A valine on one helix of the target, a bacterial transcriptional regulator of the IclR family, stands out at this site: with the leucine beside it, it forms a hydrophobic patch among charged side chains. The starting design is a minibinder of 70 residues in three helices that covers this patch. All structures and binding outcomes here are computed predictions, with no measured affinities behind them.

Target sequence: MKEGSVRAVERAKRILKTFTRDDYKLSLSEIAERSGLPVTTTLRLIRTLEELDLLKLNEDKTYSLGNQVYLLGSIAKAHFRPQQVIYPYMKTIRDQTKEAVSLYGVENEERVCFEHVESLLTMRCVMRVGDRAPLWAGAGGKALLAFLGEDAIEREIAKAHPITPTTIYKREELLRNLAEIRVLGYAISWGEREEGIFSIAVPIFDRHGKILFSFSVAGPATRFTEEIGMSLIPEIQRMCEEITMQL

Starting binder sequence: SRVDERYERFAERLVRDLKRDPEKLPRLAEKLVEIAESGDREYLERVLEALKRRGKEGRELYEVVRELLS

Co-folded model of the target and the binder:
């Protein structure tokens, strides 16, 4: 915490960040533990956050994010230019393939979903805005990881482990795969995170060549085959170049 | 081994990209040289041998990479 910061605001942020998609209801003690704050401090901040409708007290005495978080998030989303530029391209590919299309970026050394356009078919892979995953497994993450610095790549490779029988996790193999992705400009994955799912991903760069996002298409391998996925890559690469020019 | 299959698949994809867009050749060659610069010359050599066997586009890419490495 830097000198000159308003401590109460930073602590309020820490409390709000304890909520996740999977743990969307938390008790006072859970919030205190996850935020690393004393229980008495946590309670005082929670009372104020509840009064501001940034937190909501549930009947079972747990807390959830309040309606003001939703309203502020909606305003922020309406003015998030990269998402507004990219979303129509995502919808076009989803409409063409009927498969799920996701936009991923990097936050805190993780793959984070910034936007998702759902498959029009029977769904088996659920992806939601805010979902996190390792960078080193799957097409979406590796399309980002391949273009990060050497130190970041080495840190992520050290974490790699088998998730499925097809996960690429051994250092030499993963480094070679990332090098191939840098040459080709796209990544593919045969069930590296979830068996039976085929995925492709194409990086999106800023105008200076810095990696910003990955544009990913994923679906059951029995219908979203390698042949279909590979046929889409040139069009998606052209879209990603157009996106770069508009950001 | 999976390594043997990997460089063959990589070479196949490179040739597919070149057939679709021949203008990519200089950029692909420069990026392939980066593999050697990162210290994996052995892997690059396997890819180059595979390219040499993959028709006109593979041979052209092979030759430009060899020129850049010399």
């Amino acid at each position: 915490m830097k000198e000159g910061s308003v401590r109460a605001v930073e602590r309020a942020k820490r409390i709000l960040k304890t909520f996740t998609r999977d743990d969307y209801k938390l008790s006072l003690s859970e919030i205190a533990e996850r935020s690393g704050l004393p229980v008495t401090t946590t309670l005082r901040l929670i009372r104020t956050l509840e009064e501001l409708d940034l937190l909501k007290l549930n009947e079972d005495k747990t807390y959830s994010l309040g309606n003001q978080v939703y309203l502020l998030g909606s305003i922020a989303k309406a003015h998030f230019r990269p998402q507004q530029v990219i979303y129509p391209y995502m919808k076009t590919i989803r409409d063409q393939t009927k498969e799920a299309v996701s936009l991923y970026g990097v936050e805190n050394e993780e793959r984070v979903c910034f936007e998702h356009v759902e498959s029009l078919l029977t769904m088996r892979c659920v992806m939601r805005v805010g979902d996190r995953a390792p960078l080193w497994a799957g097409a979406g993450g590796k399309a980002l990881l391949a273009f990060l610095g050497e130190d970041a790549i080495e840190r992520e490779i050290a974490k790699a482990h088998p998730i499925t029988p097809t996960t690429i996790y051994k250092r030499e193999e993963l480094l070679r795969n990332l090098a191939e992705i840098r040459v080709l400009g796209y990544a593919i994955s045969w069930g590296e995170r979830e068996e039976g799912i085929f995925s492709i991903a194409v990086p999106i760069f800023d105008r200076h060549g810095k990696i910003l996002f990955s544009f990913s298409v994923a679906g059951p391998a029995t219908r979203f085959t390698e042949e279909i996925g590979m046929s889409l890559i040139p069009e998606i690469q052209r879209m990603c170049e157009e996106i770069t020019m508009q950001l | 081994s999976r390594v043997d299959e990997r460089y063959e698949r990589f070479a196949e994809r490179l040739v597919r990209d070149l057939k679709r867009d021949p203008e990519k050749l200089p950029r692909l060659a420069e990026k392939l040289v980066e593999i050697a610069e990162s210290g994996d010359r052995e892997y690059l050599e396997r890819v180059l041998e595979a390219l040499k066997r993959r028709g006109k586009e593979g041979r052209e890419l092979y030759e430009v990479v060899r020129e850049l490495l010399s």

The patch is the target's Val183 and Leu184. Every target residue discussed is numbered 150 or higher, and all lower numbers belong to the binder. Each step makes two substitutions in the best design so far and is compared with it.

## Step 1: Leu14 and Arg16

Leu14→Trp and Arg16→Phe alter the binder's first helix, where Leu14 rests on the target's Leu184 and Arg16 on its Met230. Predicted affinity is much lower, and the binder can no longer be placed reliably. Tryptophan may be too bulky for the leucine's space, although either substitution could be responsible.

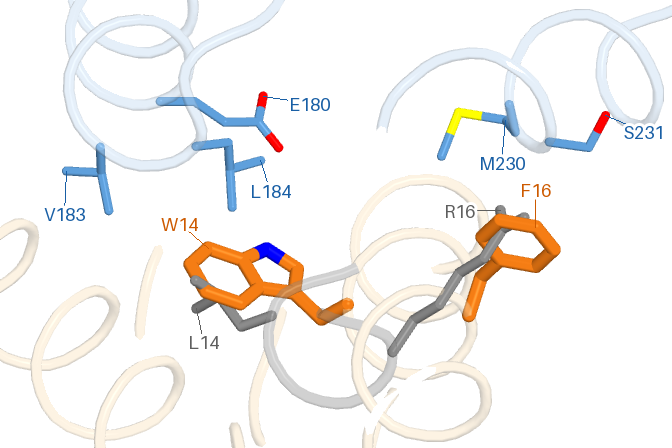
Leu14→Trp and Arg16→Phe near Leu184 and Met230, with old side chains in gray, new ones in orange and target residues in blue. In every panel, a dashed line is a polar contact in that particular model; the discussion ignores those that don't recur across predictions.

## Step 2: Arg20 and Lys31

Arg20→Lys changes a first-helix residue lying against Pro234, and Lys31→Arg a second-helix residue lying against Val183. The modelled interaction gets stronger, and both are kept. Lys20 only grazes Met230, Ser231 and Pro234, while Arg31 retains the packing on Val183 and adds a hydrogen bond to its backbone. Elsewhere, Asp17 gains a hydrogen bond to Tyr186. These bonds plausibly explain the gain, with arginine's longer reach helping it find the backbone.

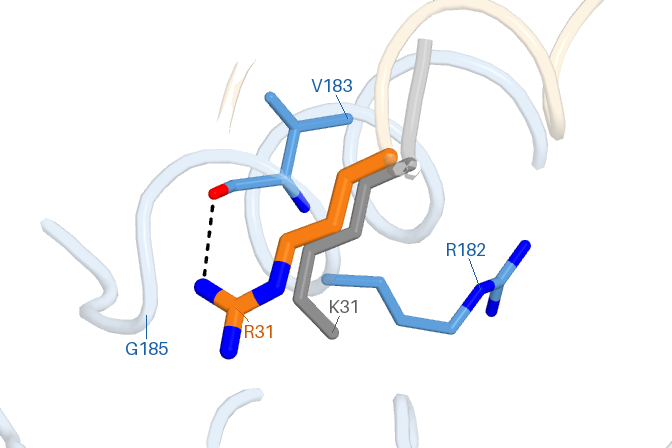
Lys31→Arg beside the target's Arg182, Val183 and Gly185.

## Step 3: Leu14 and Lys24

Leu14→Ala shortens the side chain on Leu184, and Lys24→Met replaces a second-helix residue that hydrogen-bonds to Gln237. The result is a far weaker modelled interaction. Ala14 hardly reaches Leu184, and Met24 finds no lasting partner. Lost hydrophobic packing and the lost hydrogen bond may both contribute.

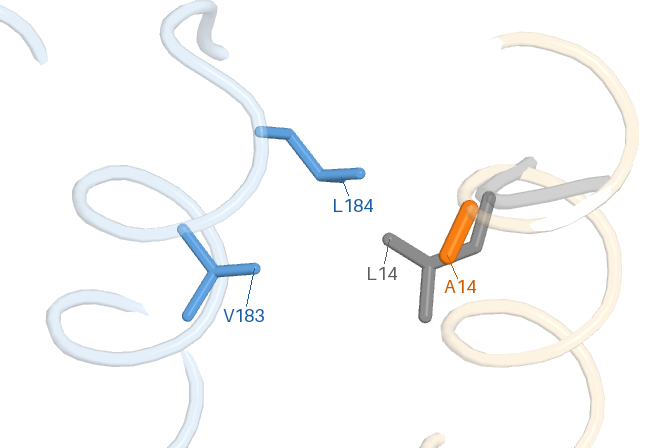
Leu14→Ala with the target's Val183 and Leu184.

## Step 4: Phe10 and Leu32

Phe10→Tyr adds a hydroxyl to a first-helix ring spanning Glu180, Val183 and Leu184, while Leu32→Lys puts a charge where the second helix meets Val183. Predicted affinity falls sharply, and no dependable bound arrangement emerges. A likely cause is the cost of burying polar groups against a hydrophobic surface.

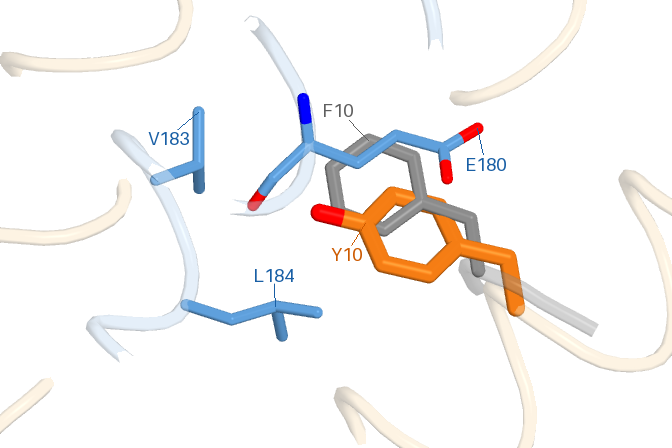
Phe10→Tyr, laid onto the earlier design's pose, with the target's Glu180, Val183 and Leu184.

## Step 5: Phe10 and Arg31

Phe10→Gln removes the ring from the patch, and Arg31→Trp replaces the residue bonded to the Val183 backbone. The modelled interaction gets much weaker. The binder's position is too uncertain for contacts to be read, but glutamine probably covers the patch poorly, and a rigid indole is unlikely to reproduce arginine's bond.

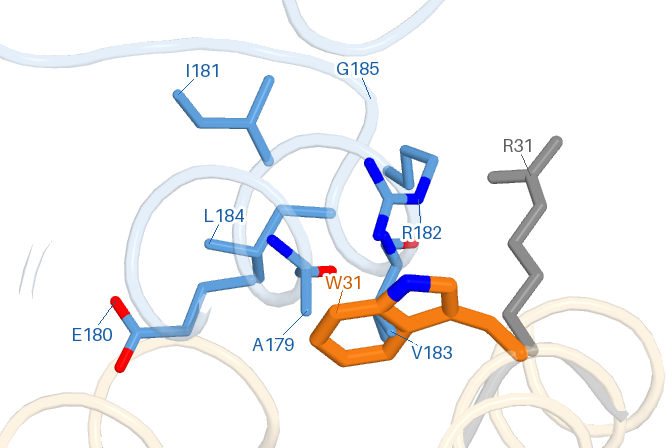
Arg31→Trp, superimposed on the earlier design's pose, with target residues Ala179 through Gly185.

## Step 6: Arg16 and Asp17

Arg16→Ala and Asp17→Met affect neighbours on the first helix. In the best design so far, Arg16 forms a salt bridge with Glu227 and leans on Met230, while Asp17 touches and hydrogen-bonds to Tyr186. Predicted affinity is far lower. Ala16 loses hold of the target, Met17 settles on Leu184, and Arg6 picks up packing against Glu173. The new packing apparently cannot make up for the lost polar interactions.

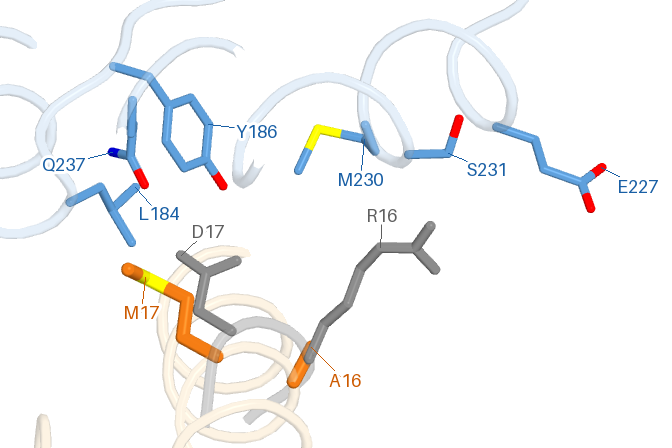
Arg16→Ala and Asp17→Met with the target's Leu184, Tyr186, Glu227 and Met230.

## Step 7: Val3 and Ser38

Val3→Ala, in the first helix, and Ser38→Arg, in the second, replace residues with no consistent target contact. Predicted affinity is higher, so both are carried forward. Ala3 brushes Glu173, and Arg38 lies against Arg182 despite their shared positive charge. Arginines can stack through their flat guanidinium groups, which may extend the interface, though alanine's preference for helices could also help.

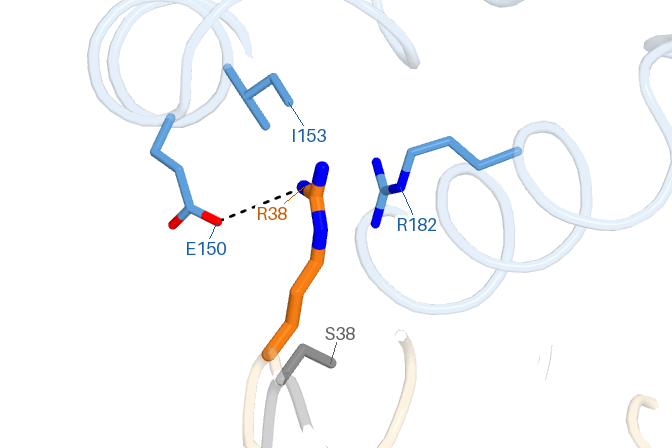
Ser38→Arg near the target's Glu150, Ile153 and Arg182.

## Step 8: Arg31 and Arg38

Arg31→Val and Arg38→Val exchange the arginines that meet Val183 and Arg182, respectively. The modelled interaction weakens greatly, leaving no trustworthy placement of the binder. Valine's side chain is short, cannot donate a hydrogen bond and suits helices less well, any of which might matter.

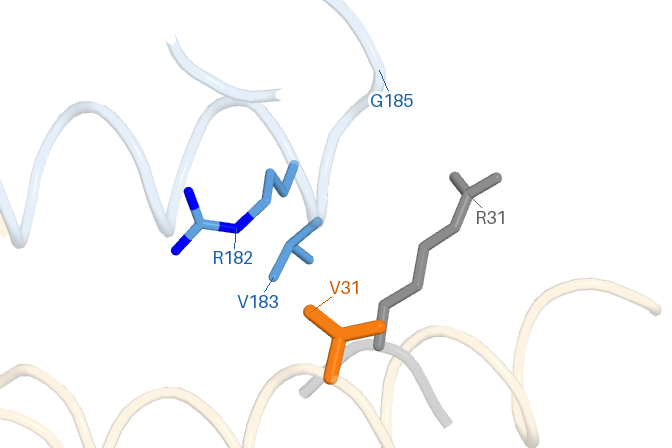
Arg31→Val beside the target's Arg182, Val183 and Gly185.

## Step 9: Arg38 and Glu42

Arg38→Val, at the contact with Arg182, is now paired with Glu42→Phe, at a third-helix position just touching Arg176. Predicted affinity drops a long way. Val38 makes no stable contact, and Phe42 only skims Arg176. Also lost are the Arg6 salt bridge to Glu173, the Asp17 packing on Tyr186 and the Lys24 hydrogen bond to Gln237. Such distant changes suggest that the whole binder shifts.

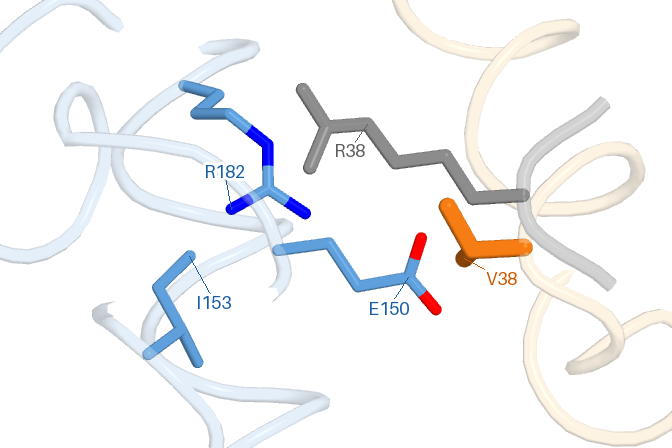
Arg38→Val with the target's Glu150, Ile153 and Arg182.

## Step 10: Phe10 and Arg38

Phe10→Pro takes the ring off Glu180, Val183 and Leu184, while Arg38→Val again replaces the partner of Arg182. A much weaker modelled interaction follows, without a well-defined complex. Proline lacks the backbone hydrogen that a helix needs and may distort the first helix, but its effect cannot be separated from the valine's.

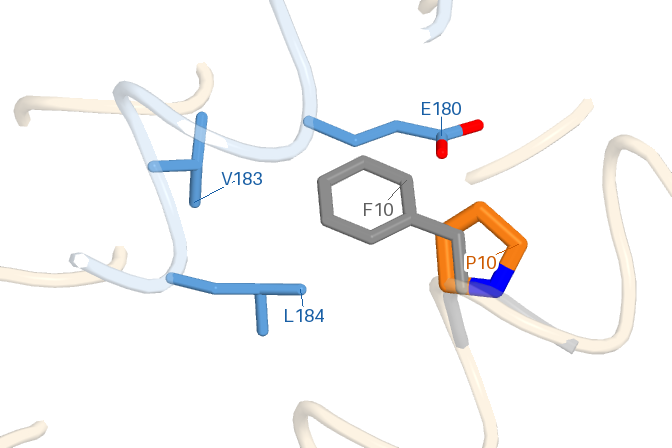
Phe10→Pro, laid onto the earlier design's pose, with the target's Glu180, Val183 and Leu184.

## Step 11: Arg13 and Asp40

Arg13→Lys alters a first-helix residue that lies along Leu184 and Ile188 and forms a salt bridge with Glu226. Asp40→Asn neutralizes a loop residue paired with Arg176. Although both are conservative, predicted affinity is much lower. Lys13 keeps only the Leu184 contact, and Asn40 scarcely meets Arg176. The missing salt bridges are the likely cause, and positive charge alone seems insufficient to preserve the contacts at position 13.

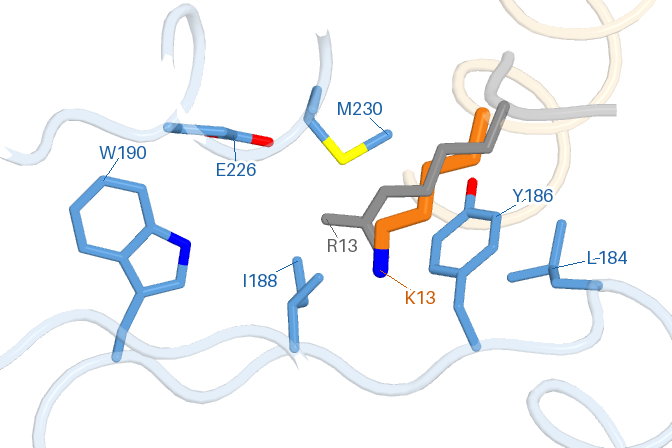
Arg13→Lys among the target's Leu184, Ile188 and Glu226.

## Step 12: Leu14 and Arg46

Leu14→Phe enlarges the residue on Leu184, and Arg46→Met removes a third-helix positive charge close to Arg176. The modelled interaction is far weaker, and the binding position becomes uncertain. Together with the tryptophan and alanine variants, this hints that position 14 needs leucine's size and shape, though none changes it alone.

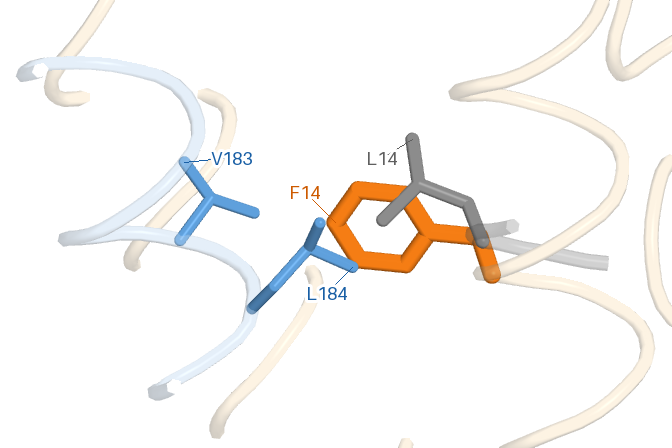
Leu14→Phe beside the target's Val183 and Leu184.

## Step 13: Phe10 and Ile35

Phe10→His puts a smaller, more polar ring at the position over the patch, and Ile35→Leu reshapes a second-helix contact with Val183. Predicted affinity declines steeply, with no reliable model of the complex. Since both original residues touch Val183, the pair may loosen the fit around it.

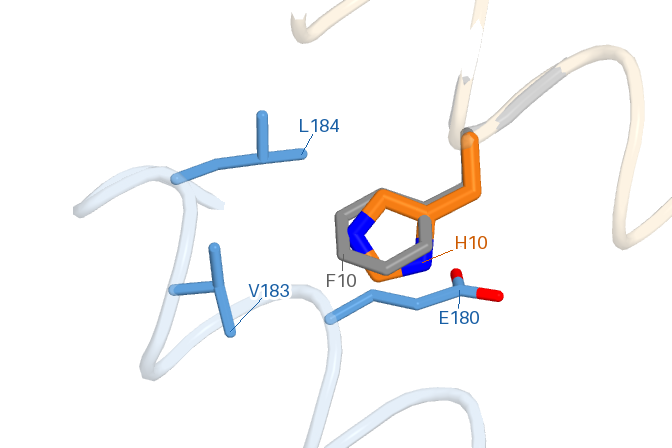
Phe10→His, superimposed on the earlier design's pose, with the target's Glu180, Val183 and Leu184.

## Step 14: Ile35 and Arg38

Ile35→Val trims a side chain resting on Val183, and Arg38→Leu replaces the one against Arg182. Together they make the modelled interaction much weaker. Val35 merely grazes Ala179 and Val183, while Leu38 has no persistent contact. This end of the second helix seems to need more reach than these side chains offer.

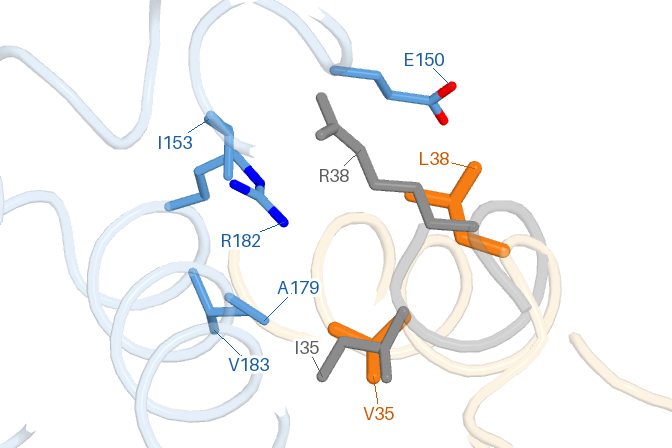
Ile35→Val and Arg38→Leu with the target's Ala179, Arg182 and Val183.

## Step 15: Phe10 and Arg13

Phe10→His and Arg13→Ile change residues that share Leu184, with Phe10 also covering Glu180 and Val183, and Arg13 reaching Ile188 and Glu226. Predicted affinity is far lower, and the binder has no clear position on the target. Histidine probably suits the hydrophobic patch poorly, and isoleucine cannot form a salt bridge.

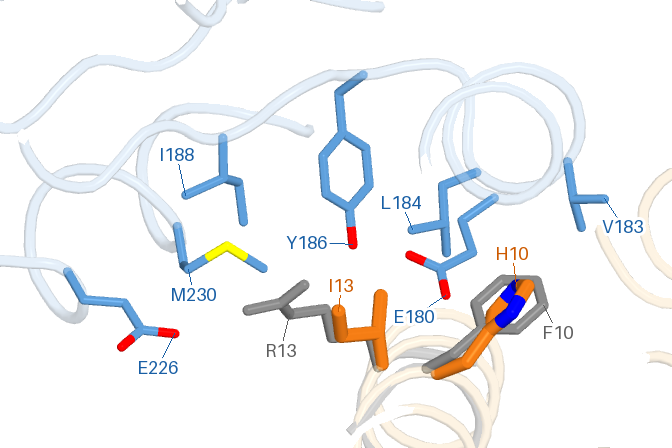
Phe10→His and Arg13→Ile, laid onto the earlier design's pose, with the target's Val183, Leu184, Ile188 and Glu226.

## Step 16: Arg13 and Arg38

Arg13→Asn shortens the residue running past Leu184 and Ile188 to Glu226, while Arg38→Tyr replaces the one touching Arg182. The modelled interaction gets weaker. Asn13 holds only Leu184, and Tyr38 makes faint contact with Arg182. As with lysine at position 13, losing Ile188 and Glu226 may account for part of the decline.

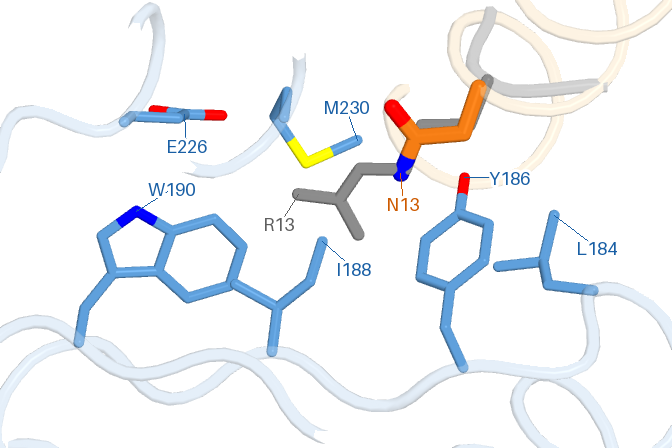
Arg13→Asn among the target's Leu184, Ile188 and Glu226.

## Step 17: Glu34 and Arg46

Glu34→Gln neutralizes a second-helix residue with no regular target contact, and Arg46→Met removes the positive charge near Arg176. Predicted affinity rises, and both are kept. Gln34 still has no steady partner, and Met46 lightly touches Arg176, so relief of charge repulsion is a plausible reason. Because Met46 is tolerated here, Leu14→Phe becomes the likelier cause of the loss in step 12.

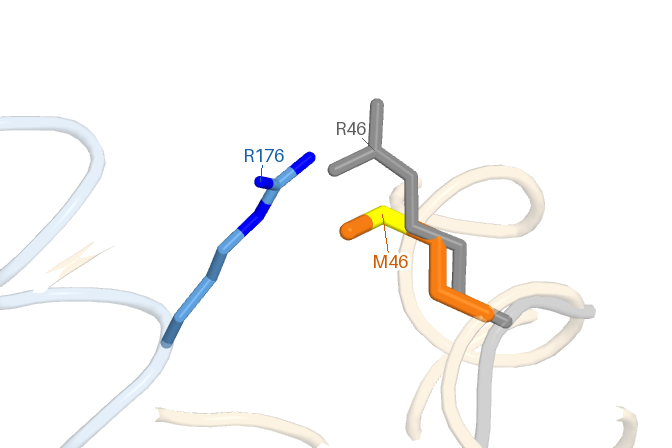
Arg46→Met beside the target's Arg176.

## Step 18: Leu25 and Arg27

Leu25→Val and Arg27→Met lie in the second helix, where Leu25 makes no sustained target contact and Arg27 just reaches Glu241. Predicted affinity is essentially unchanged, and neither is carried forward. Neither new residue engages the target, which fits a peripheral role for these positions.

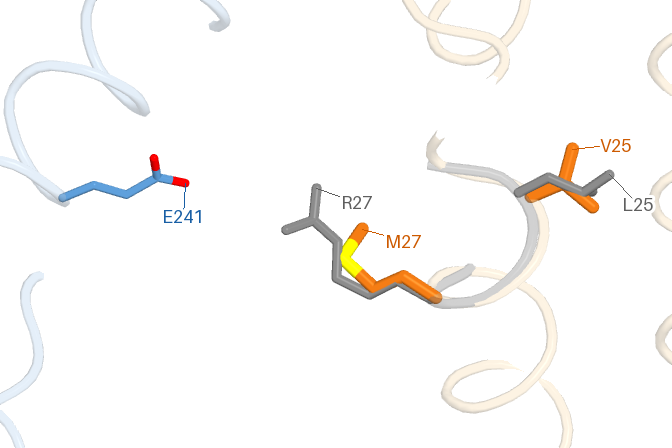
Leu25→Val and Arg27→Met with the target's Glu241.

## The resulting design

The best design overall comes from step 17, and its predicted affinity is much higher than that of the start. It carries Val3→Ala, Arg20→Lys, Lys31→Arg, Glu34→Gln, Ser38→Arg and Arg46→Met.

Final binder sequence: SRADERYERFAERLVRDLKKDPEKLPRLAERLVQIAERGDREYLEMVLEALKRRGKEGRELYEVVRELLS

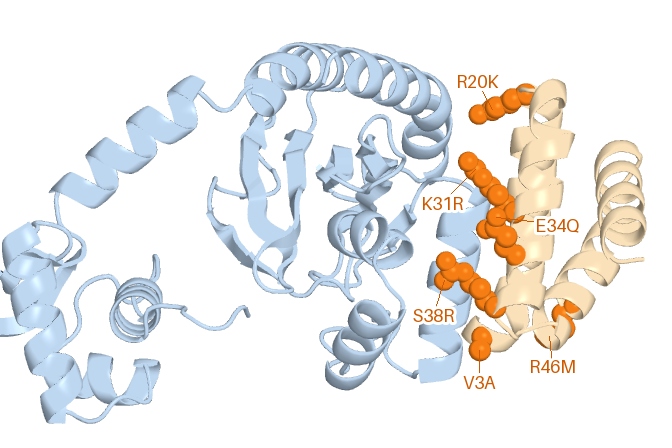
The final complex, with the target in pale blue, the binder in pale orange and side chains that differ from the start as orange spheres.

The interface is modelled with confidence. Arg38 now forms a salt bridge with Glu150, which may offset its closeness to Arg182. Arg6 pairs with Glu180, and Glu42 joins Asp40 in pairing with Arg176.

Against this target, the predictions favor a closely fitted hydrophobic cover for Val183 and Leu184: phenylalanine at binder position 10, leucines at 14, 28 and 32, and isoleucine at 35. Around it they favor long arginines at 13 for Glu226, at 31 for the Val183 backbone and at 38 for Glu150 and Arg182. Hydrogen bonds run from Asp17 to Tyr186, Lys24 to Gln237 and Tyr43 to Glu180. Near the target's Arg176, the preferred binder residues are acidic at 40 and 42 and uncharged at 46.

Because substitutions come in pairs, and Leu28 and Tyr43 are never varied, these individual preferences remain inferences. Taken together, the predictions argue against polar residues or proline over the patch, against enlarging or shrinking the side chains that cover it, and against trading the surrounding salt bridges and hydrogen bonds for hydrophobic contact alone.